# Editing a minibinder against an archaeal transcriptional regulator

The target is a transcriptional regulator from a Desulfurococcaceae archaeon, or possibly one domain of it. Its binding site is a mostly helical surface that mixes charged and hydrophobic side chains.

Target sequence: MSSLSPLQCEKFTRELMPALRAALAITMVREYGLSVYRTAKLLDIAPAAVSNYLAERRSNKKLVRKLLEDKKYAIYVKEYSMKIIRNEIRVDEVMCFFCKLFYE

The starting binder, 77 residues long: MKELIDKMYEIAERIVDEVSEASRRELEIMLRILRIMRRIAEYYKEKYRDDPEIKEELEDLIFAVEHLEKRVEEKMQ

Backbone model:
């Protein structure tokens, strides 16, 4: 994190973190078959937020699509969705990984 | 070249799907596949060193393959 500029920190918090939560939630529900309620609990967000992500509301649709469809990001979204489901990693550790992947 | 990179990602993605429930023998096979893919990707990275777009795509693939190798190795422990 010490390598990030102030502008990069703002972009990460404002743009990437919400898009990543959306991508993880979509993957958990659509690919791995979790309920909206279970998904919300794993990601520490409201069930309404998960519902909005599935409806493609309140999210940066372009960045979410990139995370789900661009192979170099999608493979990690898939992996870390499963690890969160299995309680093998915390959501904040996943955010750190993607921050490094995007900006380093 | 992009078609080969896409095929290697497809193989890596299947391994991601299967690694959690894989038997020890399946993990050994996965690790062998990943190591072969990494060597192939590294060979082509050098061959295409003067093509920045292809080189970057291969670097991204190598990073993903190495990451997955570590995950498979940890699961075998």
């Amino acid at each position: 994190m010490s390598s990030l500029s102030p502008l990069q920190c703002e972009k990460f918090t404002r743009e990437l973190m919400p898009a990543l939560r959306a991508a993880l939630a979509i993957t958990m529900v659509r690919e791995y078959g979790l309920s909206v309620y279970r998904t919300a609990k794993l990601l520490d967000i409201a069930p309404a937020a998960v519902s909005n992500y599935l409806a493609e509301r309140r999210s940066n649709k372009k960045l979410v699509r990139k995370l789900l469809e661009d192979k170099k990001y999608a493979i990690y979204v898939k992996e870390y969705s499963m690890k969160i489901i299995r309680n093998e990693i915390r959501v904040d550790e996943v955010m750190c990984f993607f921050c490094k992947l995007f900006y380093e | 070249m992009k078609e080969l990179i896409d095929k290697m990602y497809e193989i890596a993605e299947r391994i991601v799907d299967e690694v959690s429930e894989a038997s020890r023998r399946e993990l050994e096979i996965m690790l062998r596949i990943l190591r072969i893919m990494r060597r192939i990707a590294e060979y082509y990275k050098e061959k295409y060193r003067d093509d920045p777009e292809i080189k970057e795509e291969l670097e991204d693939l190598i990073f993903a393959v190495e990451h997955l190798e570590k995950r498979v190795e940890e699961k075998m422990q």

The site runs along the target's Lys71 to Glu88 and takes in Phe97 and Leu101. The binder faces it with helix 1, the loop that follows, and helix 3. Each variant is compared with the parent, the best design up to that point. All structures and outcomes here are computer predictions, with no laboratory measurement behind them.

## Glutamine in place of Tyr9

What does glutamine do at this helix 1 position? The variant scores far below the parent, and the model cannot place it reliably. Tyr9 lies against the target's Lys71 and Ile75, and a smaller, polar side chain probably cannot cover them as the ring does.

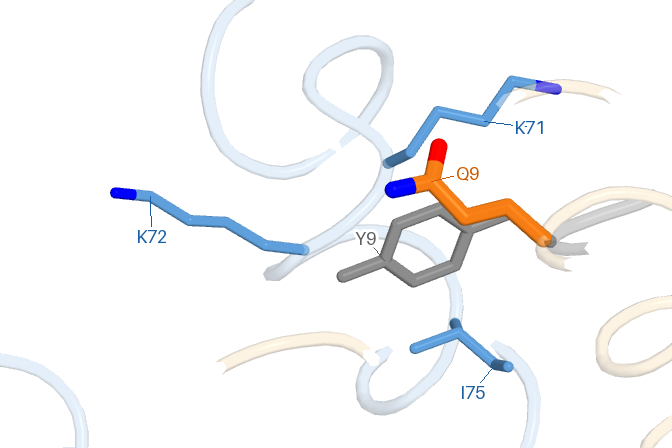
Glutamine in place of Tyr9, overlaid on the parent's pose near target Lys71, Lys72 and Ile75, with the old side chain gray, the new one orange and target residues blue. Only one of the repeated predictions is pictured each time, with dashes for its possible hydrogen bonds; a bond that most other predictions lack is treated as absent in the text.

## Tryptophan in place of Ser20

How does a large ring fare in the loop? The modelled interface improves, and this variant becomes the parent. Ser20 touches only the target's Arg86, while tryptophan also reaches Met82, Lys83 and Glu88. Its broad face plausibly suits methionine and the hydrocarbon stems of the charged residues. Meanwhile, the binder's Arg71 switches its salt bridge from target Glu79 to Glu88.

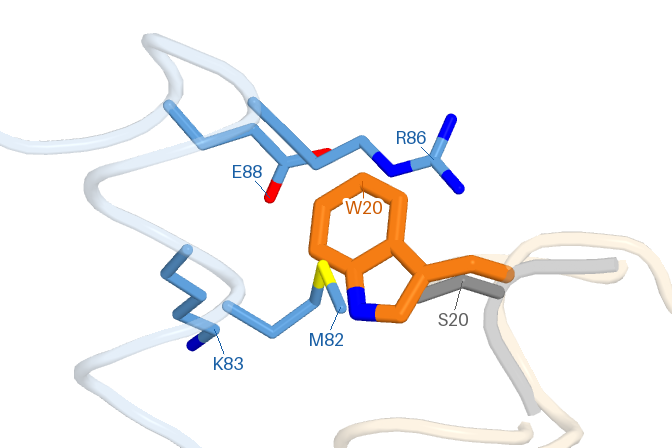
Tryptophan in place of Ser20, with target Met82, Lys83, Arg86 and Glu88.

## Glutamate in place of Leu68

What happens when this helix 3 position takes a charge? The modelled interface deteriorates sharply, leaving no dependable pose. Leu68 only grazes the target's Ile75 and Glu79, so lost contact explains little. The new charge may repel Glu79, or the leucine may support the binder's own fold.

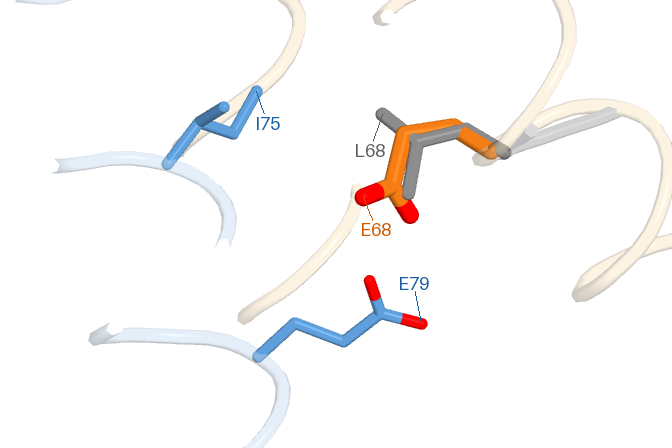
Glutamate in place of Leu68, overlaid on the parent's pose near target Ile75 and Glu79.

## Glutamine in place of Ala64

How does a longer, polar residue do here in helix 3? It scores far below the parent, with its placement uncertain. Ala64 hydrogen-bonds through its backbone to the target's Tyr76. At such close quarters, glutamine's amide may be buried without a partner.

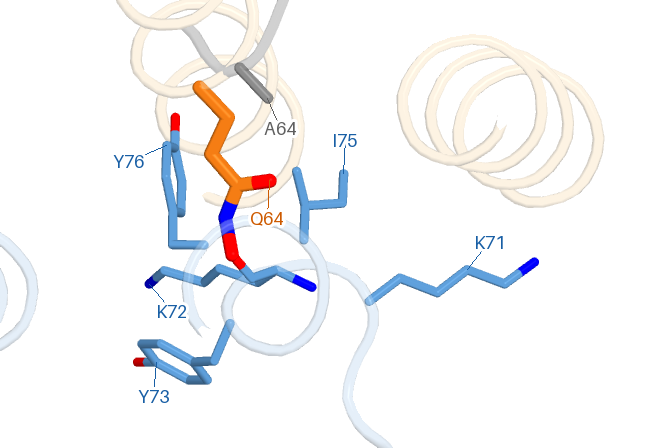
Glutamine in place of Ala64, with target Lys71, Lys72, Tyr73, Ile75 and Tyr76.

## Histidine in place of Val16

Can histidine stand in for this helix 1 valine? The variant scores far below the parent and has no convincing docked position. Val16 nestles against the target's Ile75, Lys78 and Glu79, where a larger, polar ring probably fits poorly.

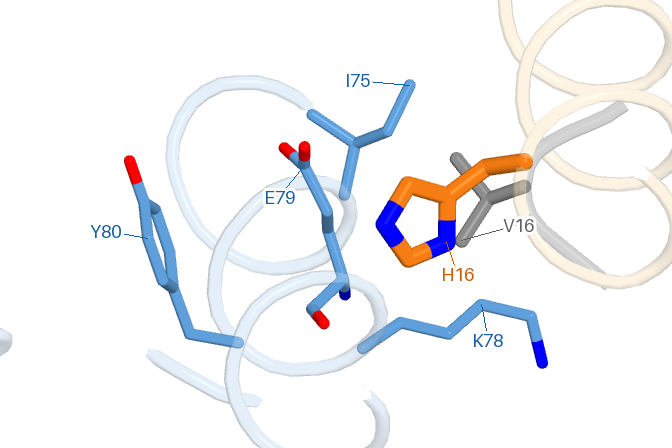
Histidine in place of Val16, overlaid on the parent's pose near target Ile75, Lys78, Glu79 and Tyr80.

## Arginine in place of Tyr9

What about a long, positive side chain at position 9? The modelled interface deteriorates severely, and no trustworthy pose emerges. As with glutamine, the ring that covers target Lys71 and Ile75 is gone, and arginine may also repel the lysine.

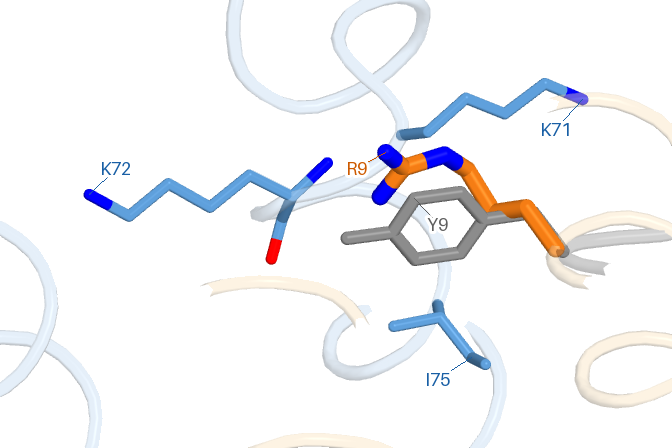
Arginine in place of Tyr9, overlaid on the parent's pose near target Lys71, Lys72 and Ile75.

## Leucine in place of Ala64

How does position 64 respond to leucine? This variant scores above the parent and replaces it. Leucine keeps the backbone hydrogen bond to target Tyr76 and adds packing against Ile75 and Tyr76. Given the glutamine result, nonpolar character seems to matter more than added length. The binder's Glu13, Phe63 and His67 also gain contacts with target Lys78, Leu101 and Tyr80, respectively.

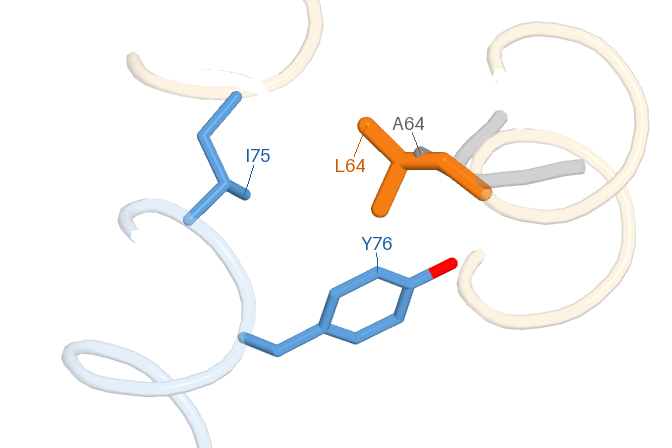
Leucine in place of Ala64, with target Ile75 and Tyr76.

## Tryptophan in place of Tyr9

What does a bigger aromatic do at position 9? It scores below the parent. Tryptophan stays on the target's Lys71 but trades Ile75 for Lys72, and the salt bridge from binder Glu13 to target Lys78 disappears. An aromatic ring seems enough to hold a pose, while tyrosine's shape apparently suits Ile75 better.

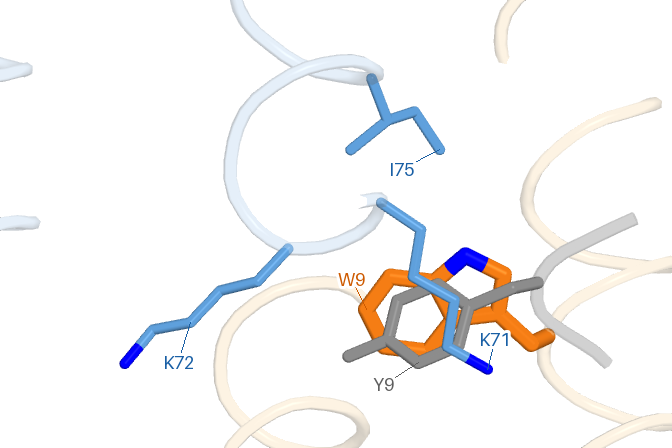
Tryptophan in place of Tyr9, with target Lys71, Lys72 and Ile75.

## Tyrosine in place of Phe63

Does an extra hydroxyl matter on this helix 3 ring? The variant scores about level with the parent, which stays. Both rings rest against the target's Tyr76, Phe97 and Leu101, and the hydroxyl forms no new hydrogen bond to the target.

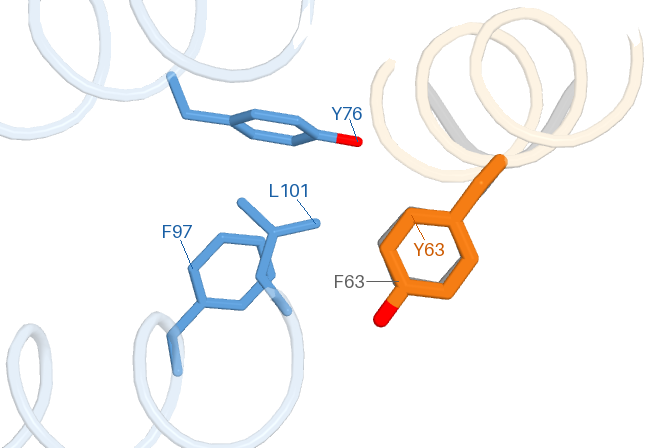
Tyrosine in place of Phe63, with target Tyr76, Phe97 and Leu101.

## Leucine in place of His67

How does leucine compare with this helix 3 histidine? The modelled interface deteriorates badly, and the binder's position becomes uncertain. His67 sits against the target's Tyr76, Tyr80 and Phe97 while hydrogen-bonding to Glu79. Leucine offers neither a flat ring nor a hydrogen-bonding side chain, and either loss could matter.

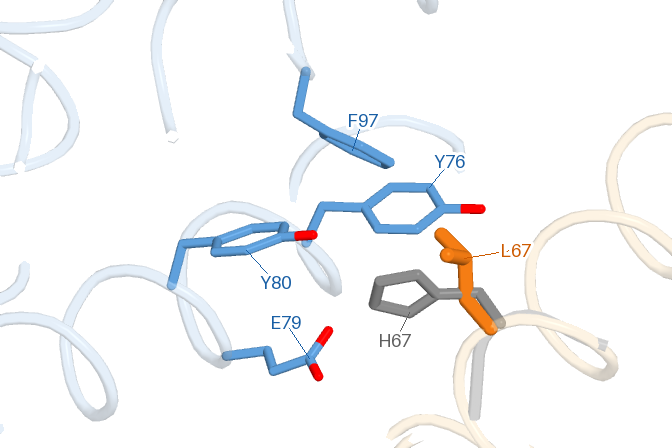
Leucine in place of His67, overlaid on the parent's pose near target Tyr76, Glu79, Tyr80 and Phe97.

## Phenylalanine in place of Asp60

What comes of swapping an acid for a ring in helix 3? The modelled interface is essentially unchanged, so the parent is kept. Asp60's salt bridge to target Lys72 gives way to packing against Lys72, Tyr73 and Leu101. The gain and loss may roughly cancel.

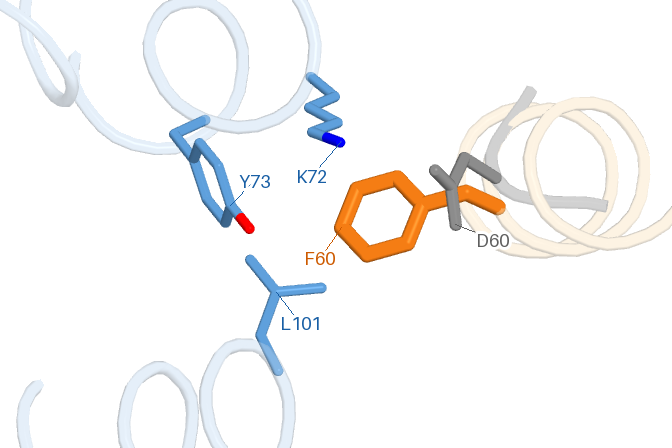
Phenylalanine in place of Asp60, with target Lys72, Tyr73 and Leu101.

## Threonine in place of Arg71

How does a short, neutral residue fare at the binder's position 71, in helix 3? The modelled interface improves greatly, making this the new parent. Arg71 forms a salt bridge with target Glu88 but also presses against the like-charged Lys83. Threonine hydrogen-bonds to both Glu79 and Lys83, plausibly turning repulsion into attraction.

The gain comes despite the loss of the Glu88 bridge and of another between binder Glu21 and target Arg86. The binder's Lys75 also ends up near that arginine's positive charge.

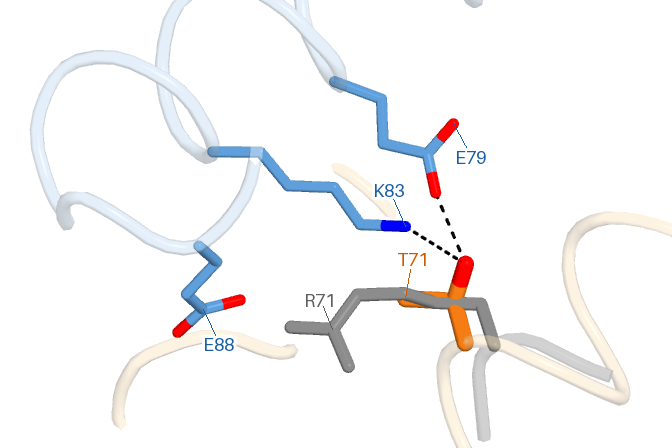
Threonine in place of Arg71, with target Glu79, Lys83 and Glu88.

## Methionine in place of Trp20

What does a flexible hydrophobic chain do in the loop? It scores far below the parent. Trp20 now spans the target's Glu79, Met82, Lys83 and Arg86, whereas methionine keeps only Lys83 and Arg86. Hydrophobicity alone seems no substitute for the wide, rigid ring.

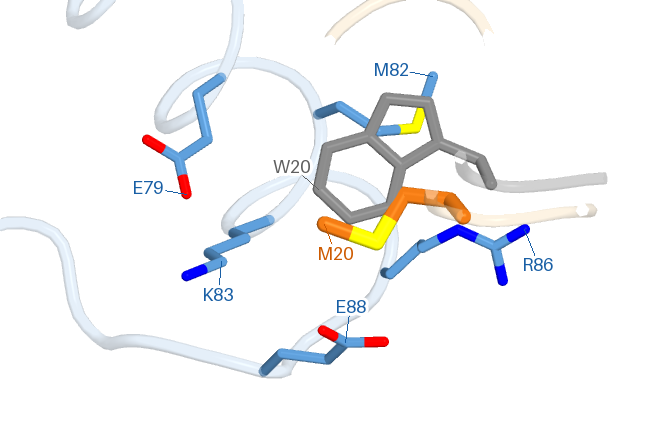
Methionine in place of Trp20, with target Glu79, Met82, Lys83, Arg86 and Glu88.

## Tyrosine in place of Leu64

How does an aromatic ring do at position 64? The modelled interface deteriorates markedly. Tyrosine still touches target Ile75 and Tyr76 and hydrogen-bonds to Glu79, but the backbone bond to Tyr76 is lost. So are the contacts from binder Glu13, Val16 and Phe63 to target Lys78, Ile75 and Phe97, respectively. The ring is probably too bulky and displaces its neighbors.

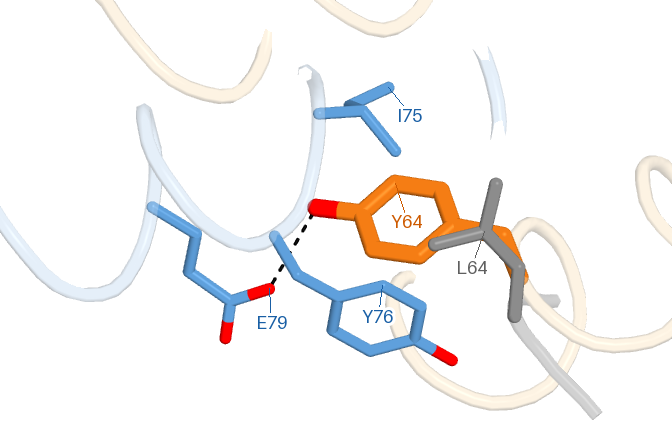
Tyrosine in place of Leu64, with target Ile75, Tyr76 and Glu79.

## Alanine in place of Trp20

What if position 20 is trimmed to a methyl group? The variant scores below the parent. Alanine reaches only the target's Arg86, as the original serine does. The drop is smaller than with methionine, an order the contacts do not explain.

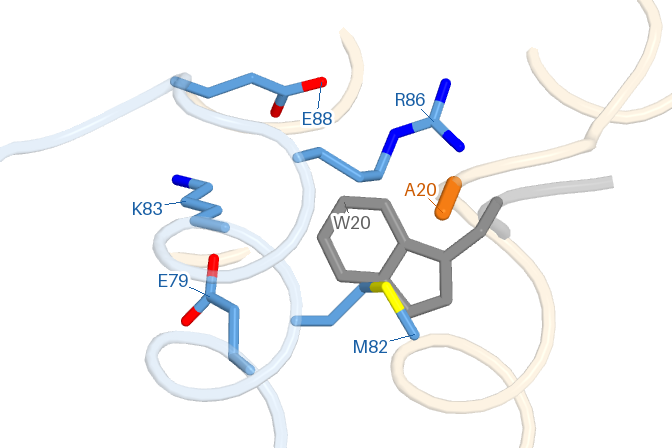
Alanine in place of Trp20, with target Glu79, Met82, Lys83, Arg86 and Glu88.

## Phenylalanine in place of His67

What does a nonpolar ring do at position 67? This variant scores far below the parent. Phenylalanine keeps the packing against target Tyr76, Glu79 and Tyr80 but loses Phe97 and the hydrogen bond to Glu79. The binder's Thr71 also loses its bond to Glu79, although Trp20 gains one. Together with the leucine result, this suggests that histidine's polar nitrogens matter.

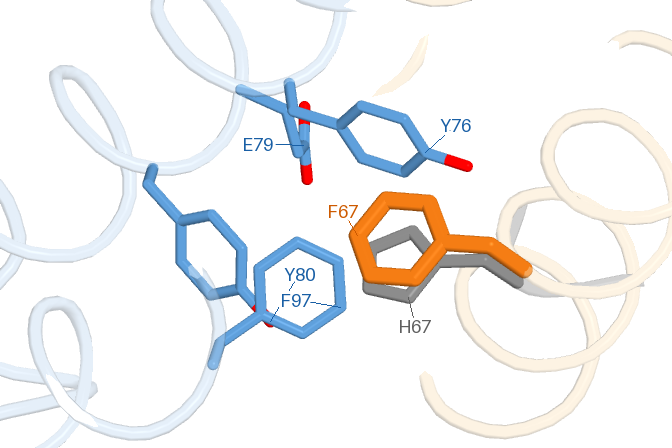
Phenylalanine in place of His67, with target Tyr76, Glu79, Tyr80 and Phe97.

## What this target wants from a binder

The best design carries tryptophan in place of Ser20, leucine in place of Ala64 and threonine in place of Arg71. It scores far above the starting binder, and its interface is predicted with confidence.

Final sequence: MKELIDKMYEIAERIVDEVWEASRRELEIMLRILRIMRRIAEYYKEKYRDDPEIKEELEDLIFLVEHLEKTVEEKMQ

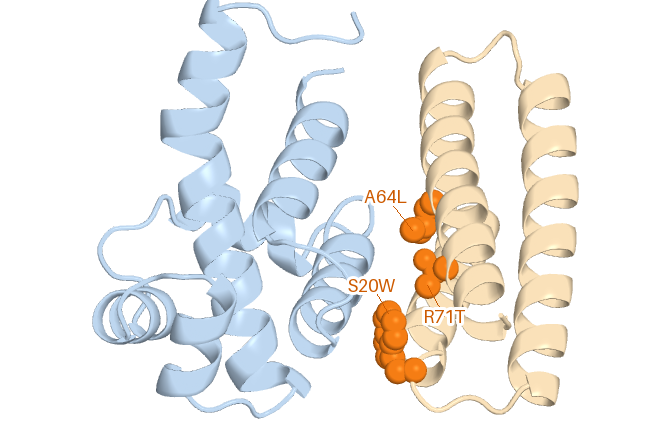
The final complex, with the target pale blue, the binder pale orange and the side chains that differ from the start as orange spheres.

The predictions favor close, well-sized packing around the target's Ile75 and Tyr76, supplied by the binder's Tyr9, Val16 and Leu64. In the loop, they favor tryptophan at position 20, spread across target Met82 and its charged neighbors. Target Glu79 and Lys83 are best served by hydrogen-bonding partners, with binder His67 bonding to the glutamate and Thr71 to both.

There is more freedom at binder position 63, which takes phenylalanine or tyrosine, and at 60, which takes aspartate or phenylalanine. Binder Glu13 and Asp17 pair with target Lys78, but neither is tested by an edit.

The models argue against glutamine, arginine or tryptophan at binder position 9, histidine at 16, and methionine or alanine at 20. In helix 3, they disfavor a polar or oversized side chain at 64, a purely nonpolar one at 67, an acid at 68, and a positive charge at 71 beside the target's Lys83.